# Design review: a minibinder against a MarR family regulator

The target is a DNA-binding transcriptional regulator of the MarR family, from Actinomycetes.

Target sequence: MADAAERNSRAPASEPAETGGVSAAAGTVPTGQSSEPDVAGPAVLDALRALHASHDVLLERVAERYGIGRNDLRCLEILEREGPMRPQHLAERSRLSPAAITKVADRLVRCGFVVRQTDEADRRGYVLRVSTGHGRLRASTWDAVRADATAALGELSPAEAALLVRIAAALTDINTRHAERLEGPT

Starting binder, 63 residues: SFEELEEMAKNIKSKEDKKKFEDKFNKYWKEHAPKDGEIDSALFDLMYYAMDKHPDLFEGDDD

A model of the two together, with the target as the first chain:
Amino acid sequence: MADAAERNSRAPASEPAETGGVSAAAGTVPTGQSSEPDVAGPAVLDALRALHASHDVLLERVAERYGIGRNDLRCLEILEREGPMRPQHLAERSRLSPAAITKVADRLVRCGFVVRQTDEADRRGYVLRVSTGHGRLRASTWDAVRADATAALGELSPAEAALLVRIAAALTDINTRHAERLEGPT
Amino acid sequence: SFEELEEMAKNIKSKEDKKKFEDKFNKYWKEHAPKDGEIDSALFDLMYYAMDKHPDLFEGDDD
């Protein structure tokens, strides 16, 4: 169920720039009575922003519980989600400097969350892989979150679930495009 | 050079020395690691050595 919490962290597309009523442009007639439909859009975006903020707090508590930093946790989550990878690849995924990644990897290895494993494709190098040694800590941290999220989402109809998935995907795409735009020089 | 990085790692005595080491580490990595997986491994081992030798200078550092 950590996956559901992980998926919710991606769902905080409340960070994406509001694209306005582009998707709702059809058939809209703005008069003195249009304020109520306009209020619904901002309320949805406010809810998504609140979700993002609450997830950030949750991750702060998880990092504290694990005894690692926020960058350490972010890298651990990348490895959990994407599988074993070279340190250079992790640096690219995390947007951390090489020195920072090397220090993160060292702390994660020393704490027992990650292991260095010889890269089978190039035995001169190594990959970082999530250790199985902290399963009880991970379960005690995430099992209740997973159970509560499963219960909360279990009453969705297939249509409601499909809508939520489509909305989350659209906002994720918006976030991705604008994060890329903002990385370059202005 | 890598030899310069090794010497720097051995002689870190202050936060300023650590910063200089990390800056050169980042530059060397960017220039060489994409081209050679052995450099990637060697740089990891060098940072591991530096953190192990100077734990009080690296403790809590990046978070």
């Amino acid at each position: 169920m950590a996956d559901a919490a992980e998926r919710n962290s991606r769902a905080p597309a409340s960070e994406p720039a509001e694209t306005g009523g582009v998707s709702a442009a059809a058939g809209t007639v703005p008069t003195g009575q249009s304020s109520e439909p306009d209020v619904a859009g901002p309320a949805v975006l406010d809810a998504l922003r609140a979700l993002h903020a609450s997830h950030d707090v949750l991750l702060e508590r998880v990092a504290e519980r694990y005894g690692i930093g926020r960058n350490d946790l972010r890298c651990l989550e990348i490895l959990e989600r994407e599988g074993p990878m070279r340190p250079q690849h992790l640096a690219e995924r995390s947007r951390l400097s090489p020195a920072a990644i090397t220090k993160v990897a060292d702390r994660l290895v020393r704490c027992g969350f990650v292991v260095r494993q010889t890269d089978e494709a190039d035995r001169r190098g190594y990959v970082l892989r999530v250790s199985t040694g902290h399963g009880r800590l991970r379960a005690s941290t995430w099992d209740a979150v997973r159970a509560d999220a499963t219960a909360a989402l279990g009453e969705l109809s297939p249509a409601e679930a499909a809508l939520l998935v489509r909305i989350a995907a659209a906002l994720t795409d918006i976030n991705t495009r604008h994060a890329e735009r903002l990385e370059g020089p202005t | 050079s890598f030899e310069e990085l090794e010497e720097m790692a051995k002689n870190i005595k202050s936060k300023e020395d650590k910063k200089k080491f990390e800056d050169k580490f980042n530059k060397y990595w960017k220039e060489h690691a994409p081209k050679d997986g052995e450099i990637d491994s060697a740089l990891f081992d060098l940072m591991y050595y530096a953190m192990d030798k100077h734990p009080d200078l690296f403790e809590g550092d990046d978070d």

The site centers on a target helix where P98, A99, T102 and A105 offer a largely nonpolar surface. Around them lie the basic R86, K103, R110, R116 and R124, and the acidic D106. The binder meets this surface mainly with helices 2 and 3. Throughout, residues numbered up to 63 are the binder's, and higher numbers are the target's.

All structures and binding outcomes here come from computational prediction, and none from measurement.

## 1. D40E

Computed binding goes up sharply with D40E. On helix 3, D40 forms a salt bridge with target R86. Glutamate keeps that bridge, rests against R86 and P87, and hydrogen bonds to the backbone of Q88. Since the charge is unchanged, the gain probably comes from the longer side chain's reach. The swap is carried forward.

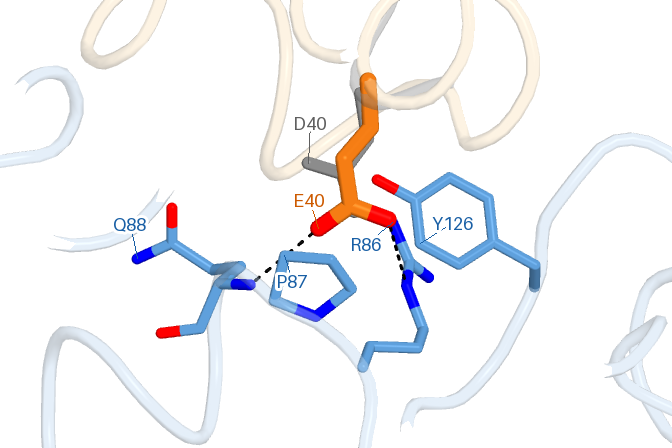
D40E beside target R86, P87, Q88 and Y126, with the old side chain in gray, the new one in orange and target residues in blue. Here and below, any dashes link polar atoms that lie close in one sampled model; some don't hold up in repeat predictions, and the text doesn't count them.

## 2. D62N

D62N is predicted to impair binding. D62, in the binder's acidic tail, has no stable contact with the target, and asparagine only grazes K103 and R107. Losing a negative charge near these basic residues may matter, but the contacts do not establish a cause. D62 stays.

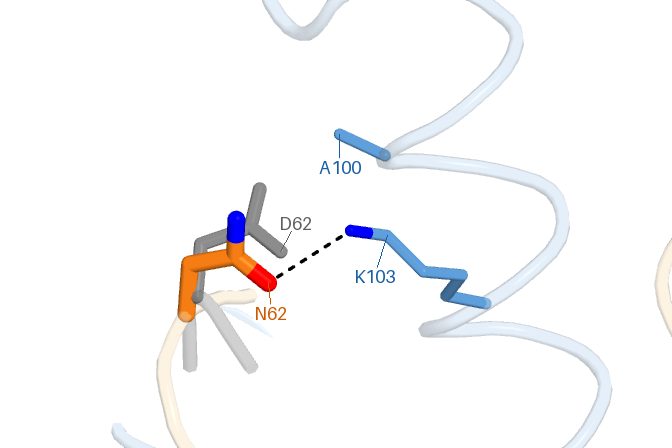
D62N with target A100 and K103.

## 3. G37W

G37W is predicted to be tolerated, leaving binding about level. G37, on helix 3, makes only glancing contact with target R86, D122, R124 and G125, whereas tryptophan lies against them. There is evidently room for a large ring, but filling it brings no clear benefit, and the swap is not kept.

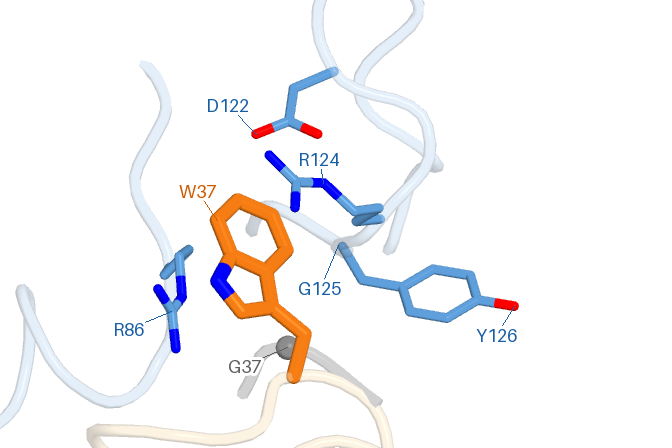
G37W among target R86, D122, R124, G125 and Y126.

## 4. P34H+G37N+M47S

The calculation strongly disfavors P34H+G37N+M47S. In the best design so far, P34 on helix 2 and G37 only brush the target, while M47 on helix 3 sits against A99, T102 and K103. Trading methionine for a short, polar serine plausibly removes central packing. However, the mutant cannot be placed reliably on the target, and no single swap can be blamed. All three are dropped.

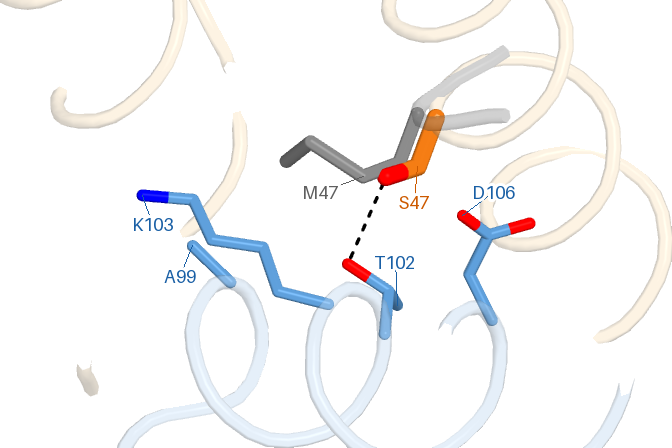
M47S with target A99, T102, K103 and D106.

## 5. F25Y+N26V+F44A

Computed binding goes down steeply with F25Y+N26V+F44A. On helix 2, F25 covers target P98, A99 and T102, whereas tyrosine meets Q88 and P98. Valine at 26 still touches P98 but cannot make asparagine's hydrogen bond to the A99 backbone. On helix 3, alanine gives up F44's contacts with T102, A105, D106 and R116.

The binder also shifts, and its E22 loses a salt bridge to K103. The combination appears to unseat the middle of the interface, though each swap's share is unknown. The mutant is set aside.

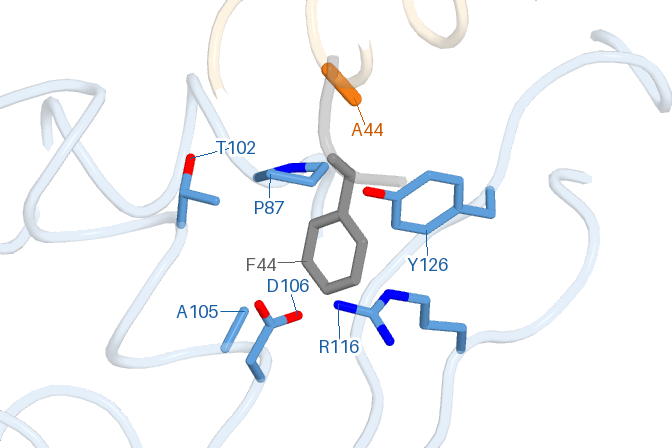
F44A with target P87, T102, A105, D106, R116 and Y126.

## 6. Y48D

Y48D is predicted to improve binding. Y48, on helix 3, leans on target D106 and R110. Aspartate remains against D106 and engages R110 through a salt bridge and a backbone hydrogen bond. The new bonds, or simply a smaller side chain, may outweigh the repulsion expected from D106. Y48D joins D40E in the best design so far.

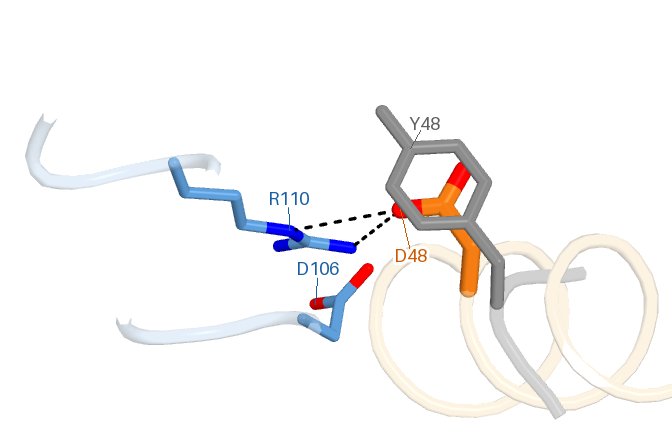
Y48D next to target D106 and R110.

## 7. F44Y

Computed binding is essentially unchanged by F44Y. Tyrosine preserves the ring's contacts with target T102, A105, D106 and R116, though not with Y126. Elsewhere, the tail gains backbone hydrogen bonds to N71 and R107. The site seems to accept either aromatic ring, and F44 remains in the best design so far.

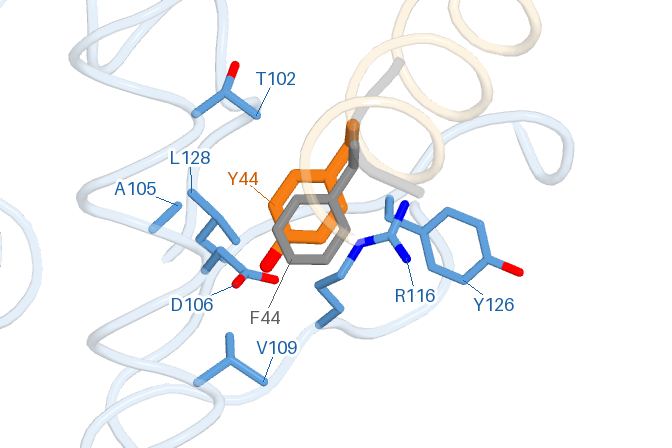
F44Y among target T102, A105, D106, R116 and Y126.

## 8. G37P

The calculation neither favors nor disfavors G37P. Proline turns glycine's faint contacts with target R86 and R124 into closer packing, while binder F44 exchanges T102, D106 and Y126 for L128. Position 37 begins helix 3, where proline's rigid backbone is usually easy to accommodate, which may explain the tolerance. Glycine is retained.

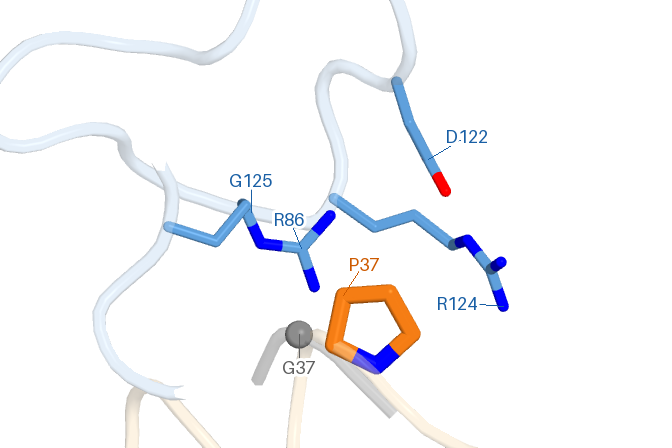
G37P near target R86, D122, R124 and G125.

## 9. N26Q

N26Q is predicted to be highly damaging. N26 touches target P98 and hydrogen bonds to the A99 backbone. Glutamine still touches P98, but bonds to S97 instead, and binder F25 loses contact with P98. The amide is the same, only one methylene farther out, so the position seems to depend on precise geometry at the start of the target helix. N26 stays.

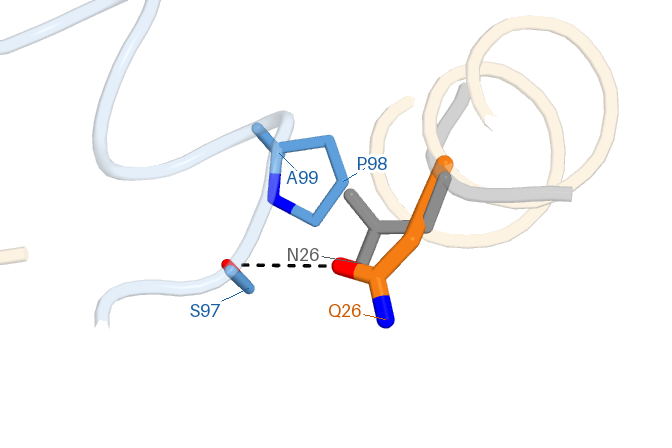
N26Q with target S97, P98 and A99.

## 10. D63E

With D63E, computed binding holds about steady. The terminal D63 forms a salt bridge with target R107. Glutamate instead lies against G69, close to the like-charged D72, while binder D61 and D62 gain backbone hydrogen bonds to R107 and N71, respectively. These gains and losses may cancel. The swap is not adopted here.

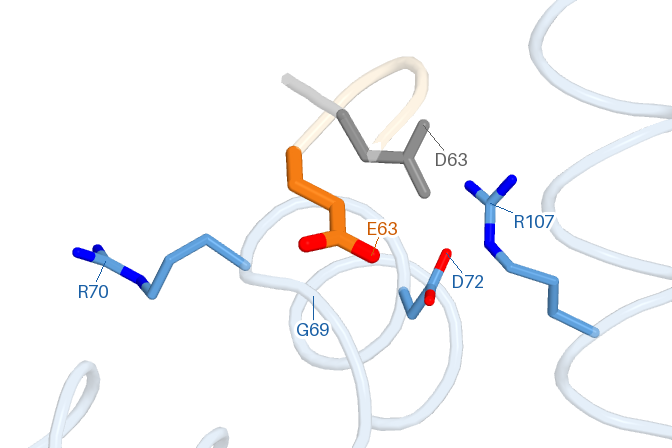
D63E with target G69, R70, D72 and R107.

## 11. F25L

F25L is predicted to impair binding severely. Phenylalanine spans target P98, A99 and T102, whereas leucine scarcely reaches P98 and A99. Other contacts go too, including binder K30 with P98 and the salt bridge from binder D45 to R116. Hydrophobic character alone appears insufficient, and the broad, flat ring probably helps seat both helices. F25 is kept.

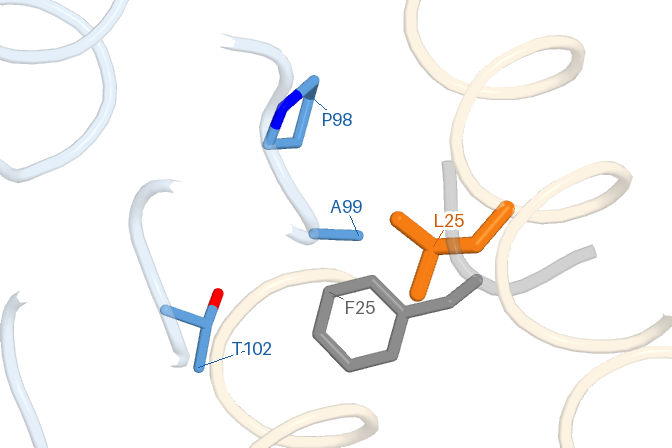
F25L facing target P98, A99 and T102.

## 12. F44Y+D48V+D63E

F44Y+D48V+D63E is predicted to be advantageous. Y44 retains the ring's contacts with target T102, A105 and R116, trades Y126 for P87, and hydrogen bonds to the D106 backbone. V48 gives up aspartate's bonds to R110 but touches D106 without charge repulsion. E63 keeps the R107 salt bridge and adds backbone-to-backbone hydrogen bonds with R70 and N71, despite lying near D72.

F44Y and D63E are each neutral alone, but both make different contacts here, and D48V has no separate test. The gain could therefore come from valine or from the combination. All three swaps are carried forward.

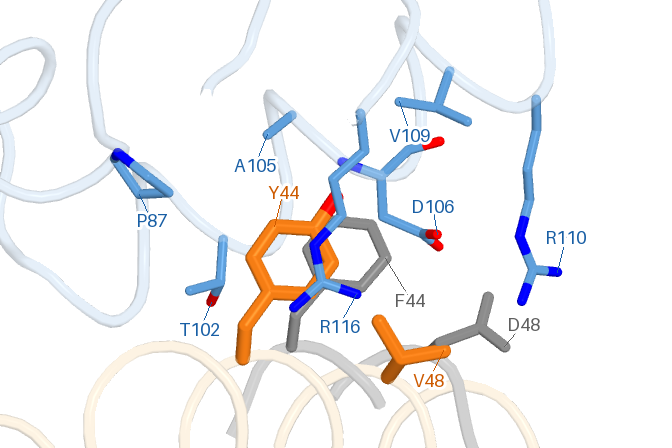
F44Y and D48V with target P87, T102, A105, D106, R110 and R116.

## 13. E38A

E38A leaves computed binding much the same. E38, on helix 3, lies against target R124 and forms a salt bridge with it. Alanine keeps the contact without the charge pairing. That bridge appears dispensable, perhaps because binder D36 can also pair with R124. With no clear gain, E38 stays.

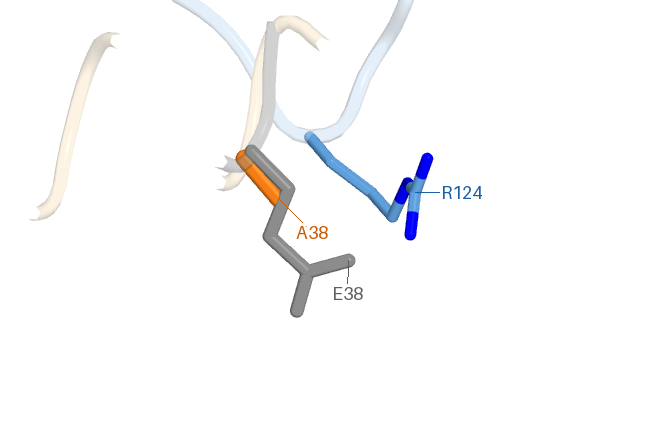
E38A beside target R124.

## 14. V48N+D62N+E63D

V48N+D62N+E63D is disfavored by the calculation. N48 touches target D106 as valine does, but binder Y44 loses its hydrogen bond there. D62 has a salt bridge to K103 and backbone hydrogen bonds to N71 and R107, whereas N62 merely rests against R107. Shortening E63 replaces its bonds to R70, N71 and R107 with a faint touch on N71. A loosened tail is a plausible cause, although the swaps' effects cannot be separated here. None is kept.

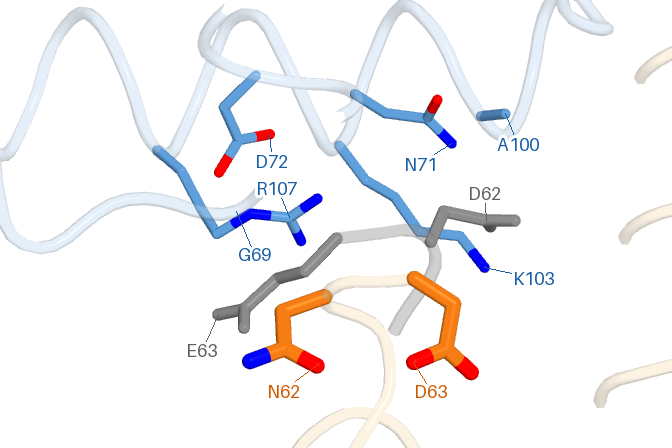
D62N and E63D with target G69, N71, D72, A100, K103 and R107.

## 15. E40L

E40L is predicted to be tolerated, with no clear change in binding. Leucine loses glutamate's salt bridge to target R86 and hydrogen bond to the Q88 backbone, but keeps contact with P87 and adds Y126. Nonpolar packing can apparently stand in for the polar bonds. Both residues reach P87, which aspartate does not, suggesting that reach matters more than charge. E40 is retained.

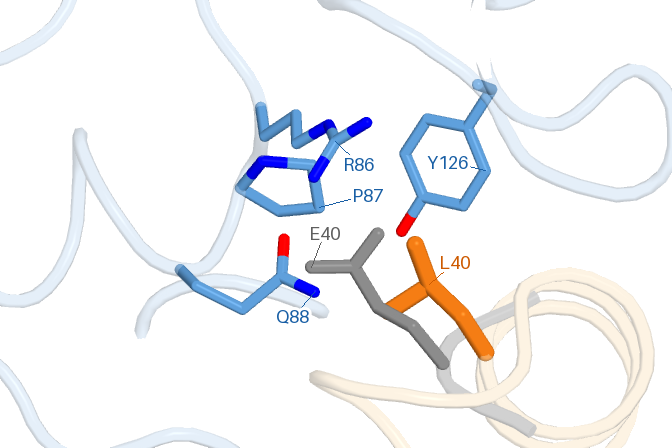
E40L with target R86, P87, Q88 and Y126.

## The resulting design

The best design overall is mutant 12, which differs from the start by D40E+F44Y+Y48V+D63E. Its computed binding is far better than the starting binder's, and its interface is predicted with confidence.

Final sequence: SFEELEEMAKNIKSKEDKKKFEDKFNKYWKEHAPKDGEIESALYDLMVYAMDKHPDLFEGDDE

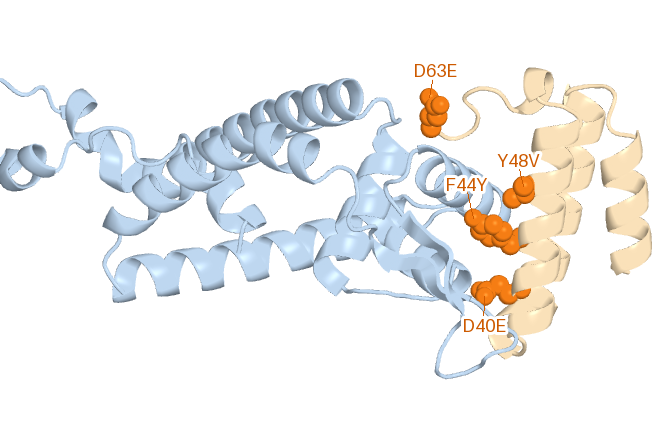
The whole complex, with the target in pale blue, the binder in pale orange and the side chains of D40E+F44Y+Y48V+D63E as orange spheres.

## What this target wants from a binder

The predictions favor a close fit around target P98, A99 and T102. The clearest requirements are phenylalanine at binder position 25 and asparagine at 26, where even the conservative F25L and N26Q are best avoided. An aromatic ring at 44, either phenylalanine or tyrosine, and methionine at 47 complete this center. Shrinking those two looks risky, though the evidence comes only from combined swaps.

Around the center, the calculation prefers a side chain at 40 that reaches target P87, with glutamate and leucine doing about equally well. At 48, it favors aspartate over tyrosine, and valine in the company of Y44 and E63. It also favors an acidic tail near target K103 and R107, so D62 should keep its charge.

Positions 37 and 38 are more permissive. Tryptophan or proline at 37 and alanine at 38 are predicted to be tolerated but offer no clear gain, so an added contact or a lost salt bridge at this edge says little by itself about a design.